User: The target is a Clp ATPase C-terminal domain-containing protein from a Gammaproteobacteria bacterium: MPKKLGQIARLTQRLVDRDLDFQVTEKAIERLAALGFDPVYGARPLKRTIRSELESPLAQSILSGQFNSGDTIVSDFDGTGFTLECYIQPTAQVA

The starting binder is a nanobody: DVQLQASGGGSVQAGGSLRLSCVASQNIAYNWQVGWYRQVPGSQRERVALIVFGYAIYAGSVEGRFTISRDNAKNSIYLQMNNLKPEDSAVYYCRALYMRPYWGQGTQVTVSS

Predicted structure:
């Protein structure tokens, strides 16, 4: 299963080139694993799922200006669907 | 909180090799992204290498010369640096990313002509 997440690594590289970090939560990974393996089609459903549930919504959100340079984007699974949210480091005093 | 301890820096002549190590104070799960960054005084910190779900991602300037790896059993991240060039001189920082970044203290790498 870990080798089947190379699309997420490639997506991360494209976002890092735009000065954006990208992560997926454990719930999102588990959901992708549950959806993405098919004994007949192999990893094809996973690749399609990553494109439709992660890549396309990310592209739309970036084009609409929802994310700023330096942001960390986190994809989670809320039980119904995949989410994309910006993690903004809390305003904290220097340690 | 995760604490990261980087080591392995030093001085080396151009063409030489160094191996950096970074030890985490606690288990770093597979879904954490780990990596090495470097900074020259007066410049922004730049990405050198990342591991994302077991896949290594390199800056173009180091691809083919540097290799990042991790040993999850030892909570450790490594950077093997071969064919070093003077422009590789910098303070190197390891980073672990989960929700927010956690940074190690730097280790100095100096490459002489």

Where do they meet?

Expert: The modelled site spans the target's N-terminal helix and neighboring strands and loops. Nothing here is measured in a lab; every structure and effect is a computational prediction. Numbering is sequential along each chain, not by an antibody scheme. Each variant is compared with the parent, the best design so far.

User: What does R95L do in the binder's CDR3?

Expert: It is predicted to be very harmful. R95 forms a salt bridge with target D21, which leucine cannot replace, and the variant has no reliable docking pose. That charge pair probably helps anchor the loop.

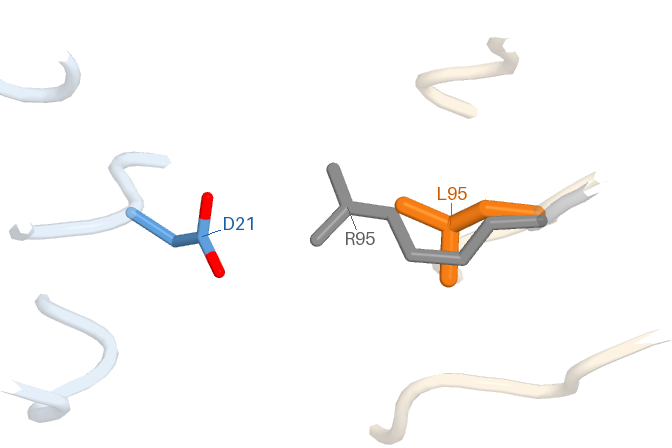
R95L, overlaid on the parent's pose near target D21, with the old side chain gray, the new one orange and target residues blue. These views use one predicted model apiece and draw its polar contacts as dashes; a bond that most other predictions lack is treated as absent in the text.

User: And R100V, further along that loop?

Expert: The change is predicted to be neutral and is not kept. Valine rests against target Y87 just as arginine does, suggesting that this contact needs no charge. Meanwhile, the binder's framework R47 trades its salt bridge with target D17 for bridges with D19 and D21.

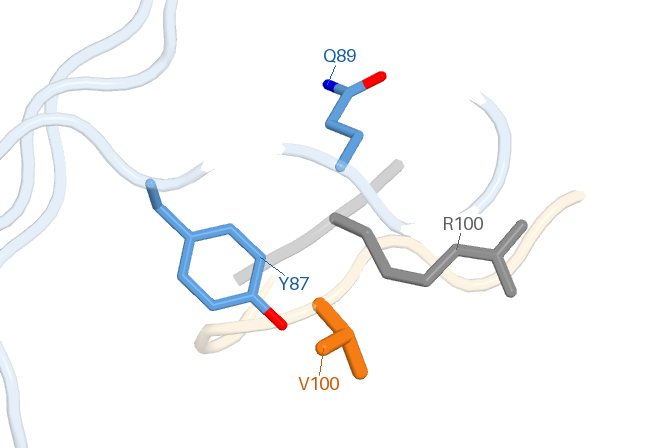
R100V with target Y87 and Q89.

User: How about Y30S in CDR1?

Expert: It underperforms in silico. Y30 lies against target P2 and hydrogen-bonds to its backbone. With serine, the model cannot place the binder confidently, perhaps because so short a side chain cannot cover the proline.

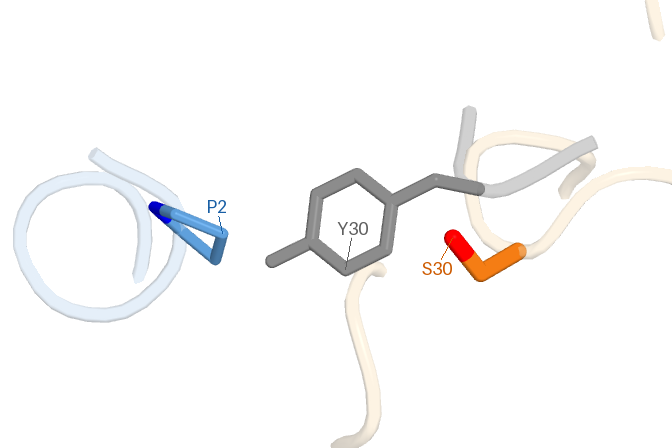
Y30S beside target P2.

User: What if N31A is combined with F53L in CDR2?

Expert: The pair is predicted to be strongly deleterious. In the parent, N31 touches target I29, while F53 sits in a hydrophobic patch of target L5, I8, V24 and I29. Both side chains shrink and no dependable pose emerges, so the blame cannot be divided.

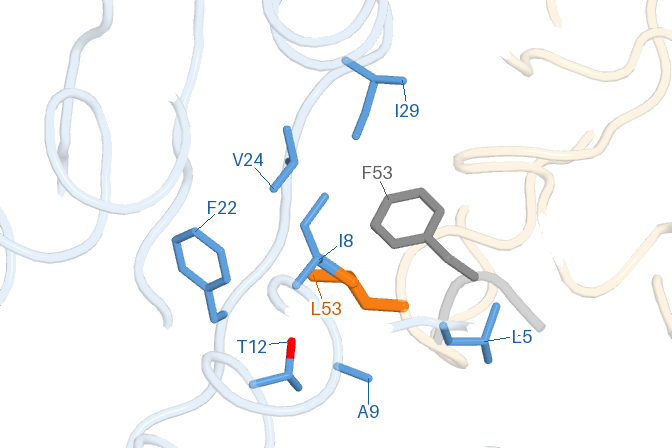
F53L among target L5, I8, V24, I29 and their neighbors.

User: What happens with I57T in CDR2?

Expert: It is predicted to be helpful and becomes the parent. Isoleucine contacts target A9 and Q13, whereas threonine keeps only Q13. Binder R47 also gains contact with Q13, and R100 with target Q89. Small shifts across the interface may be responsible, but the local contacts alone do not explain the gain.

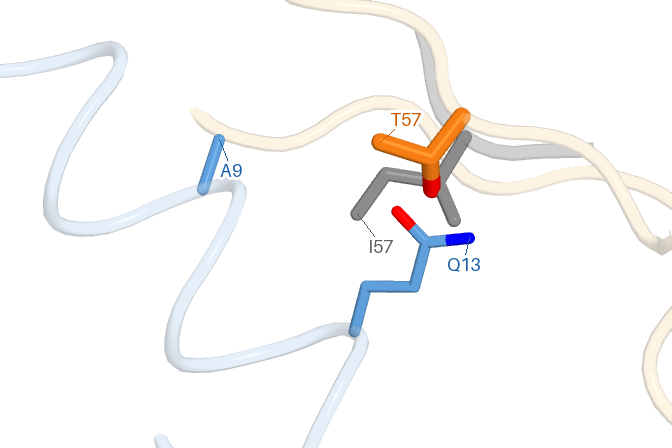
I57T with target A9 and Q13.

User: And Y55F, nearby?

Expert: This is predicted to be harmless but no improvement, so Y55 stays. Tyrosine hydrogen-bonds to the backbone of target P2 and K3 and lies against L5, G6 and A9. Phenylalanine retains only G6 and A9. The ring's fit on the helix, where glycine and alanine leave room, seems to matter more than the hydroxyl.

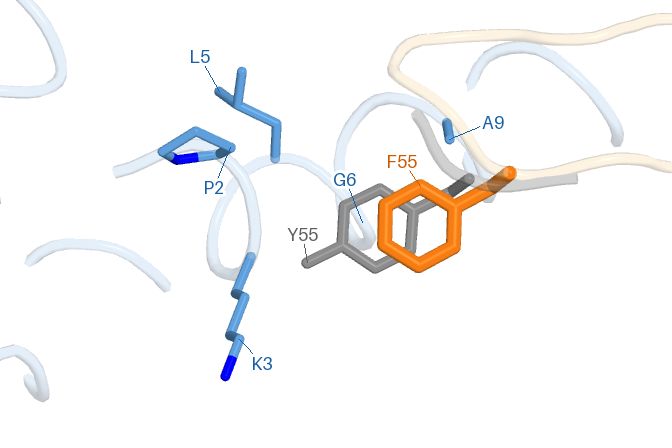
Y55F near target P2, K3, L5, G6 and A9.

User: What about M99R with R100P in CDR3?

Expert: Together they underperform in silico. R99 touches target Q23, V74 and Y87 but lacks the backbone hydrogen bond M99 makes to Q23; binder L97 makes one instead. P100 keeps target Q89 and loses Y87, while binder N31 swaps its hydrogen bond from target E26 to the V24 backbone. Proline may bend the loop unfavorably, though either change could be responsible.

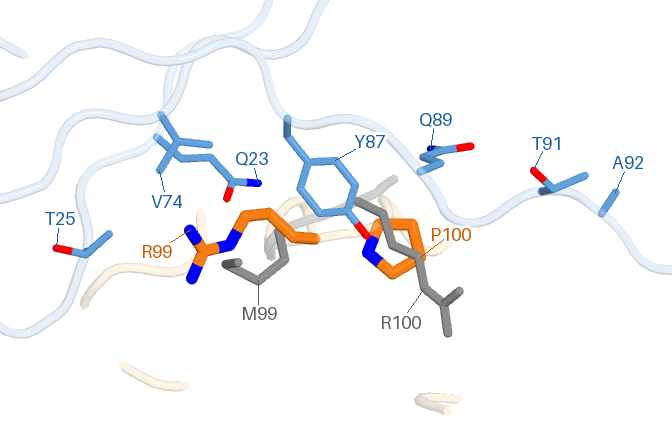
M99R and R100P with nearby target residues, including Q23, V74, Y87 and Q89.

User: How does F53L fare alongside P101R in CDR3?

Expert: This variant outperforms in silico, and both changes carry forward. Leucine preserves the parent's contacts with target L5, I8 and I29. P101 has no stable partner, but R101 forms a salt bridge with target D21 and hydrogen-bonds to T72 and the backbone of G70 and D71. Binder Y98 also meets target Q23. Arginine's reach and charge plausibly suit this acidic corner, although neither change is tested alone.

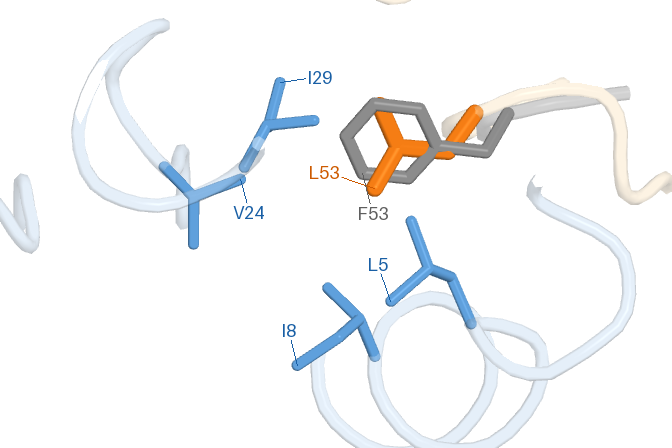
F53L with target L5, I8, V24 and I29.

User: What do R95D and Y98E do together in CDR3?

Expert: They are predicted to be deleterious. D95 gives up the salt bridge with target D21, and E98 only grazes Q23, where tyrosine makes firm contact. Binder R101 also loses its hydrogen bonds to target G70 and D71. Added negative charge probably suits this region poorly, though the changes' separate effects are unknown.

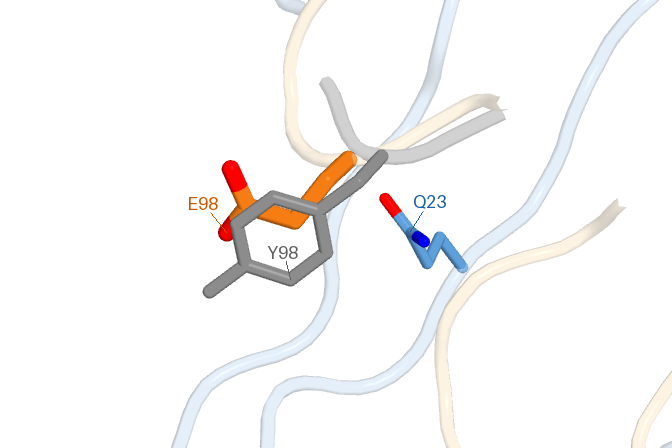
Y98E beside target Q23.

User: And V52I in CDR2 with L97N in CDR3?

Expert: The model predicts the combination to be harmful. I52 touches target A9 and T12, as valine does. N97 replaces leucine's packing against target D21 with hydrogen bonds to D21 and Q23, but binder Y98 loses Q23 and R101 loses its bond to target G70. The new bonds may come at their neighbors' expense, or the larger residue at 52 may fit less well.

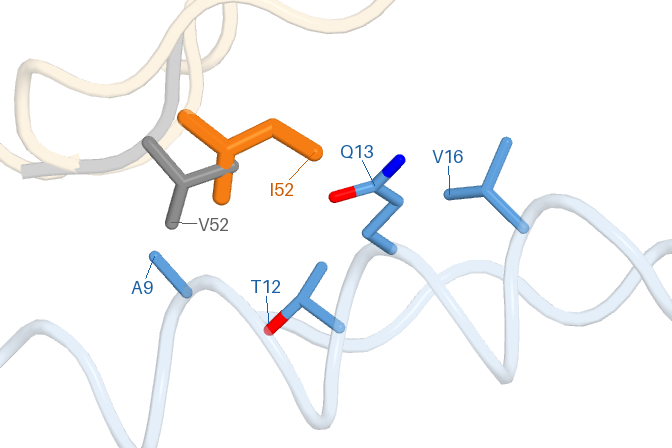
V52I with target A9, T12, Q13 and V16.

User: What about L50I with L53F, both in CDR2?

Expert: The variant underperforms in silico by a wide margin. L50 brushes target T12 and V16, and I50 only T12. F53 keeps target L5, I8 and I29 and adds M1. These contacts do not explain so large a drop. Earlier parents accommodate F53, which casts suspicion on isoleucine's branching at 50, without isolating it.

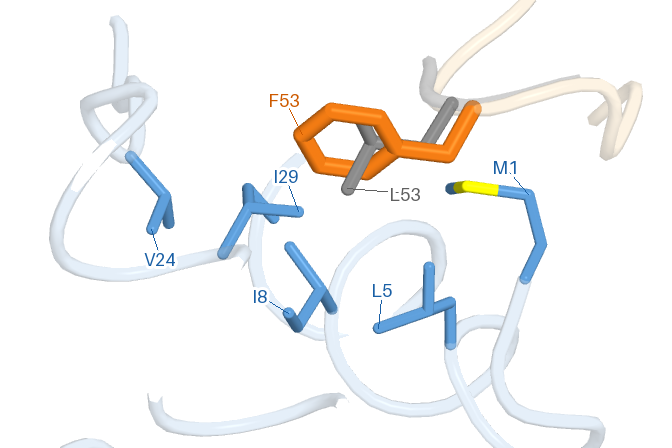
L53F with target M1, L5, I8, V24 and I29.

User: What does R100W do?

Expert: It is predicted to be harmful. Tryptophan keeps arginine's contact with target Q89 and adds P90, and the backbone of binder R101 gains a hydrogen bond to Q89. However, binder Y98 loses target Q23, so the bulky ring may pull CDR3 out of position.

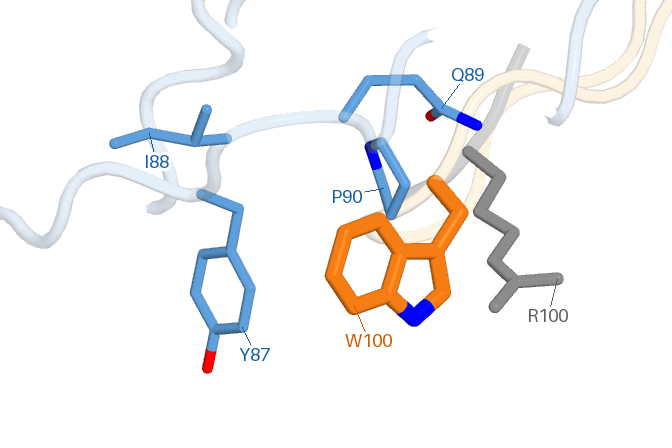
R100W with target Y87, I88, Q89 and P90.

User: And Y55V together with R95Y?

Expert: The pair underperforms in silico. V55 retains only target A9, losing K3, L5, G6 and the backbone hydrogen bonds. Y95 makes just glancing contact with target D21. Binder R101 gains a salt bridge with target D19 but lets go of G70 and D71. Losing either the ring at 55 or the charge at 95 could account for the result.

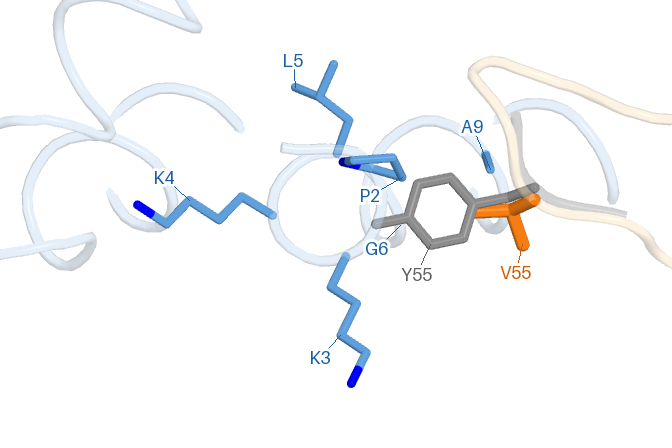
Y55V near target P2, K3, K4, L5, G6 and A9.

User: How about R100I?

Expert: Its effect is predicted to be neutral, and R100 stays. Isoleucine leans on target Q89 as arginine does. As with valine, a modest aliphatic side chain seems sufficient here.

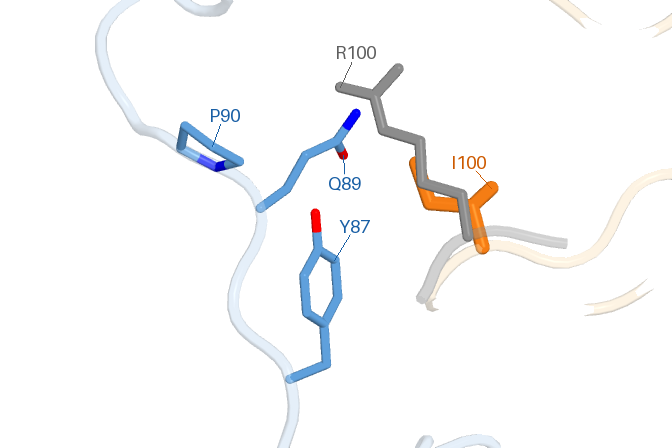
R100I with target Y87, Q89 and P90.

User: What happens when Y30D accompanies R100P?

Expert: The combination is predicted to be deleterious. D30 loses tyrosine's hold on target P2, and P100 only skims target Y87 and Q89. Contact with target Q23 passes from binder Y98 to L97. The result fits both a need for the ring at 30 and a poor fit for proline at 100, without distinguishing them.

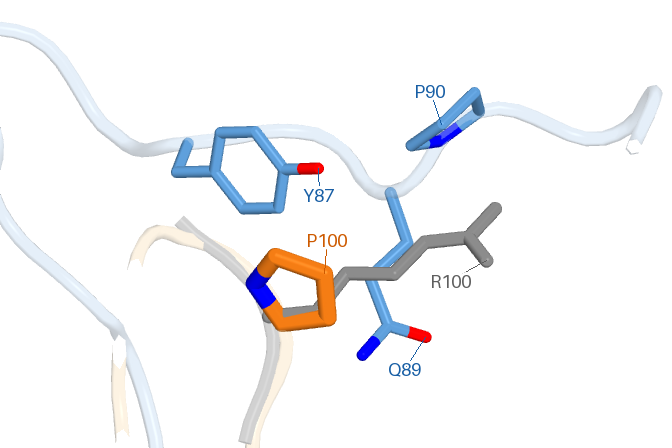
R100P with target Y87, Q89 and P90.

User: And T57F?

Expert: It is predicted to be beneficial and is kept. Threonine touches only target Q13, while phenylalanine spans A9, R10 and Q13. Binder L50 gains Q13 as R47 loses it, and L53 loses target I29. The flat ring probably covers more of the helix. Since threonine itself outperforms isoleucine in silico, hydrophobicity alone cannot explain this position.

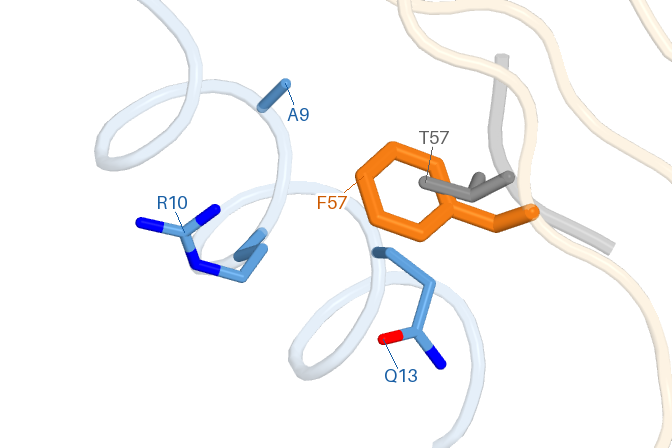
T57F with target A9, R10 and Q13.

User: Which design is best overall?

Expert: The T57F variant, which differs from the start by F53L, I57F and P101R. It far outperforms the start in silico, although its predicted interface is only moderately confident.

Its sequence is: DVQLQASGGGSVQAGGSLRLSCVASQNIAYNWQVGWYRQVPGSQRERVALIVLGYAFYAGSVEGRFTISRDNAKNSIYLQMNNLKPEDSAVYYCRALYMRRYWGQGTQVTVSS

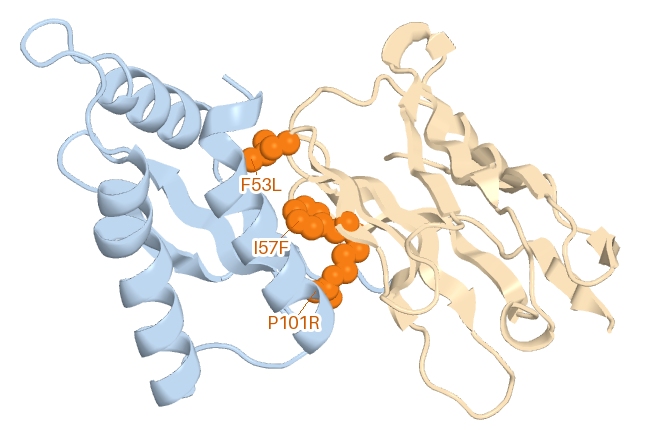
The final complex, with the target pale blue, the binder pale orange and side chains that differ from the start shown as orange spheres.

User: So what does this target want from a binder?

Expert: Along the target's N-terminal helix, the predictions favor aromatic and hydrophobic side chains: binder Y30 against P2, L53 against L5 and I8, an aromatic ring at 55 over G6 and A9, and F57 across A9, R10 and Q13.

Around target D21, they favor positive charge, supplied by binder R95 and R101, the latter also bonding to the target's G70 and D71 backbone. Between them, the best design keeps L97 against target D21, and Y98 and the M99 backbone against Q23. Binder position 100 tolerates arginine, valine or isoleucine.

The predictions argue against losing R95, shrinking Y30 or putting tryptophan at 100. With less certainty, because these changes come in pairs, they also disfavor acidic residues in CDR3, proline at 100, N31A, L50I and Y55V. Extra contacts are no guarantee of better predicted binding, especially when neighboring residues lose theirs.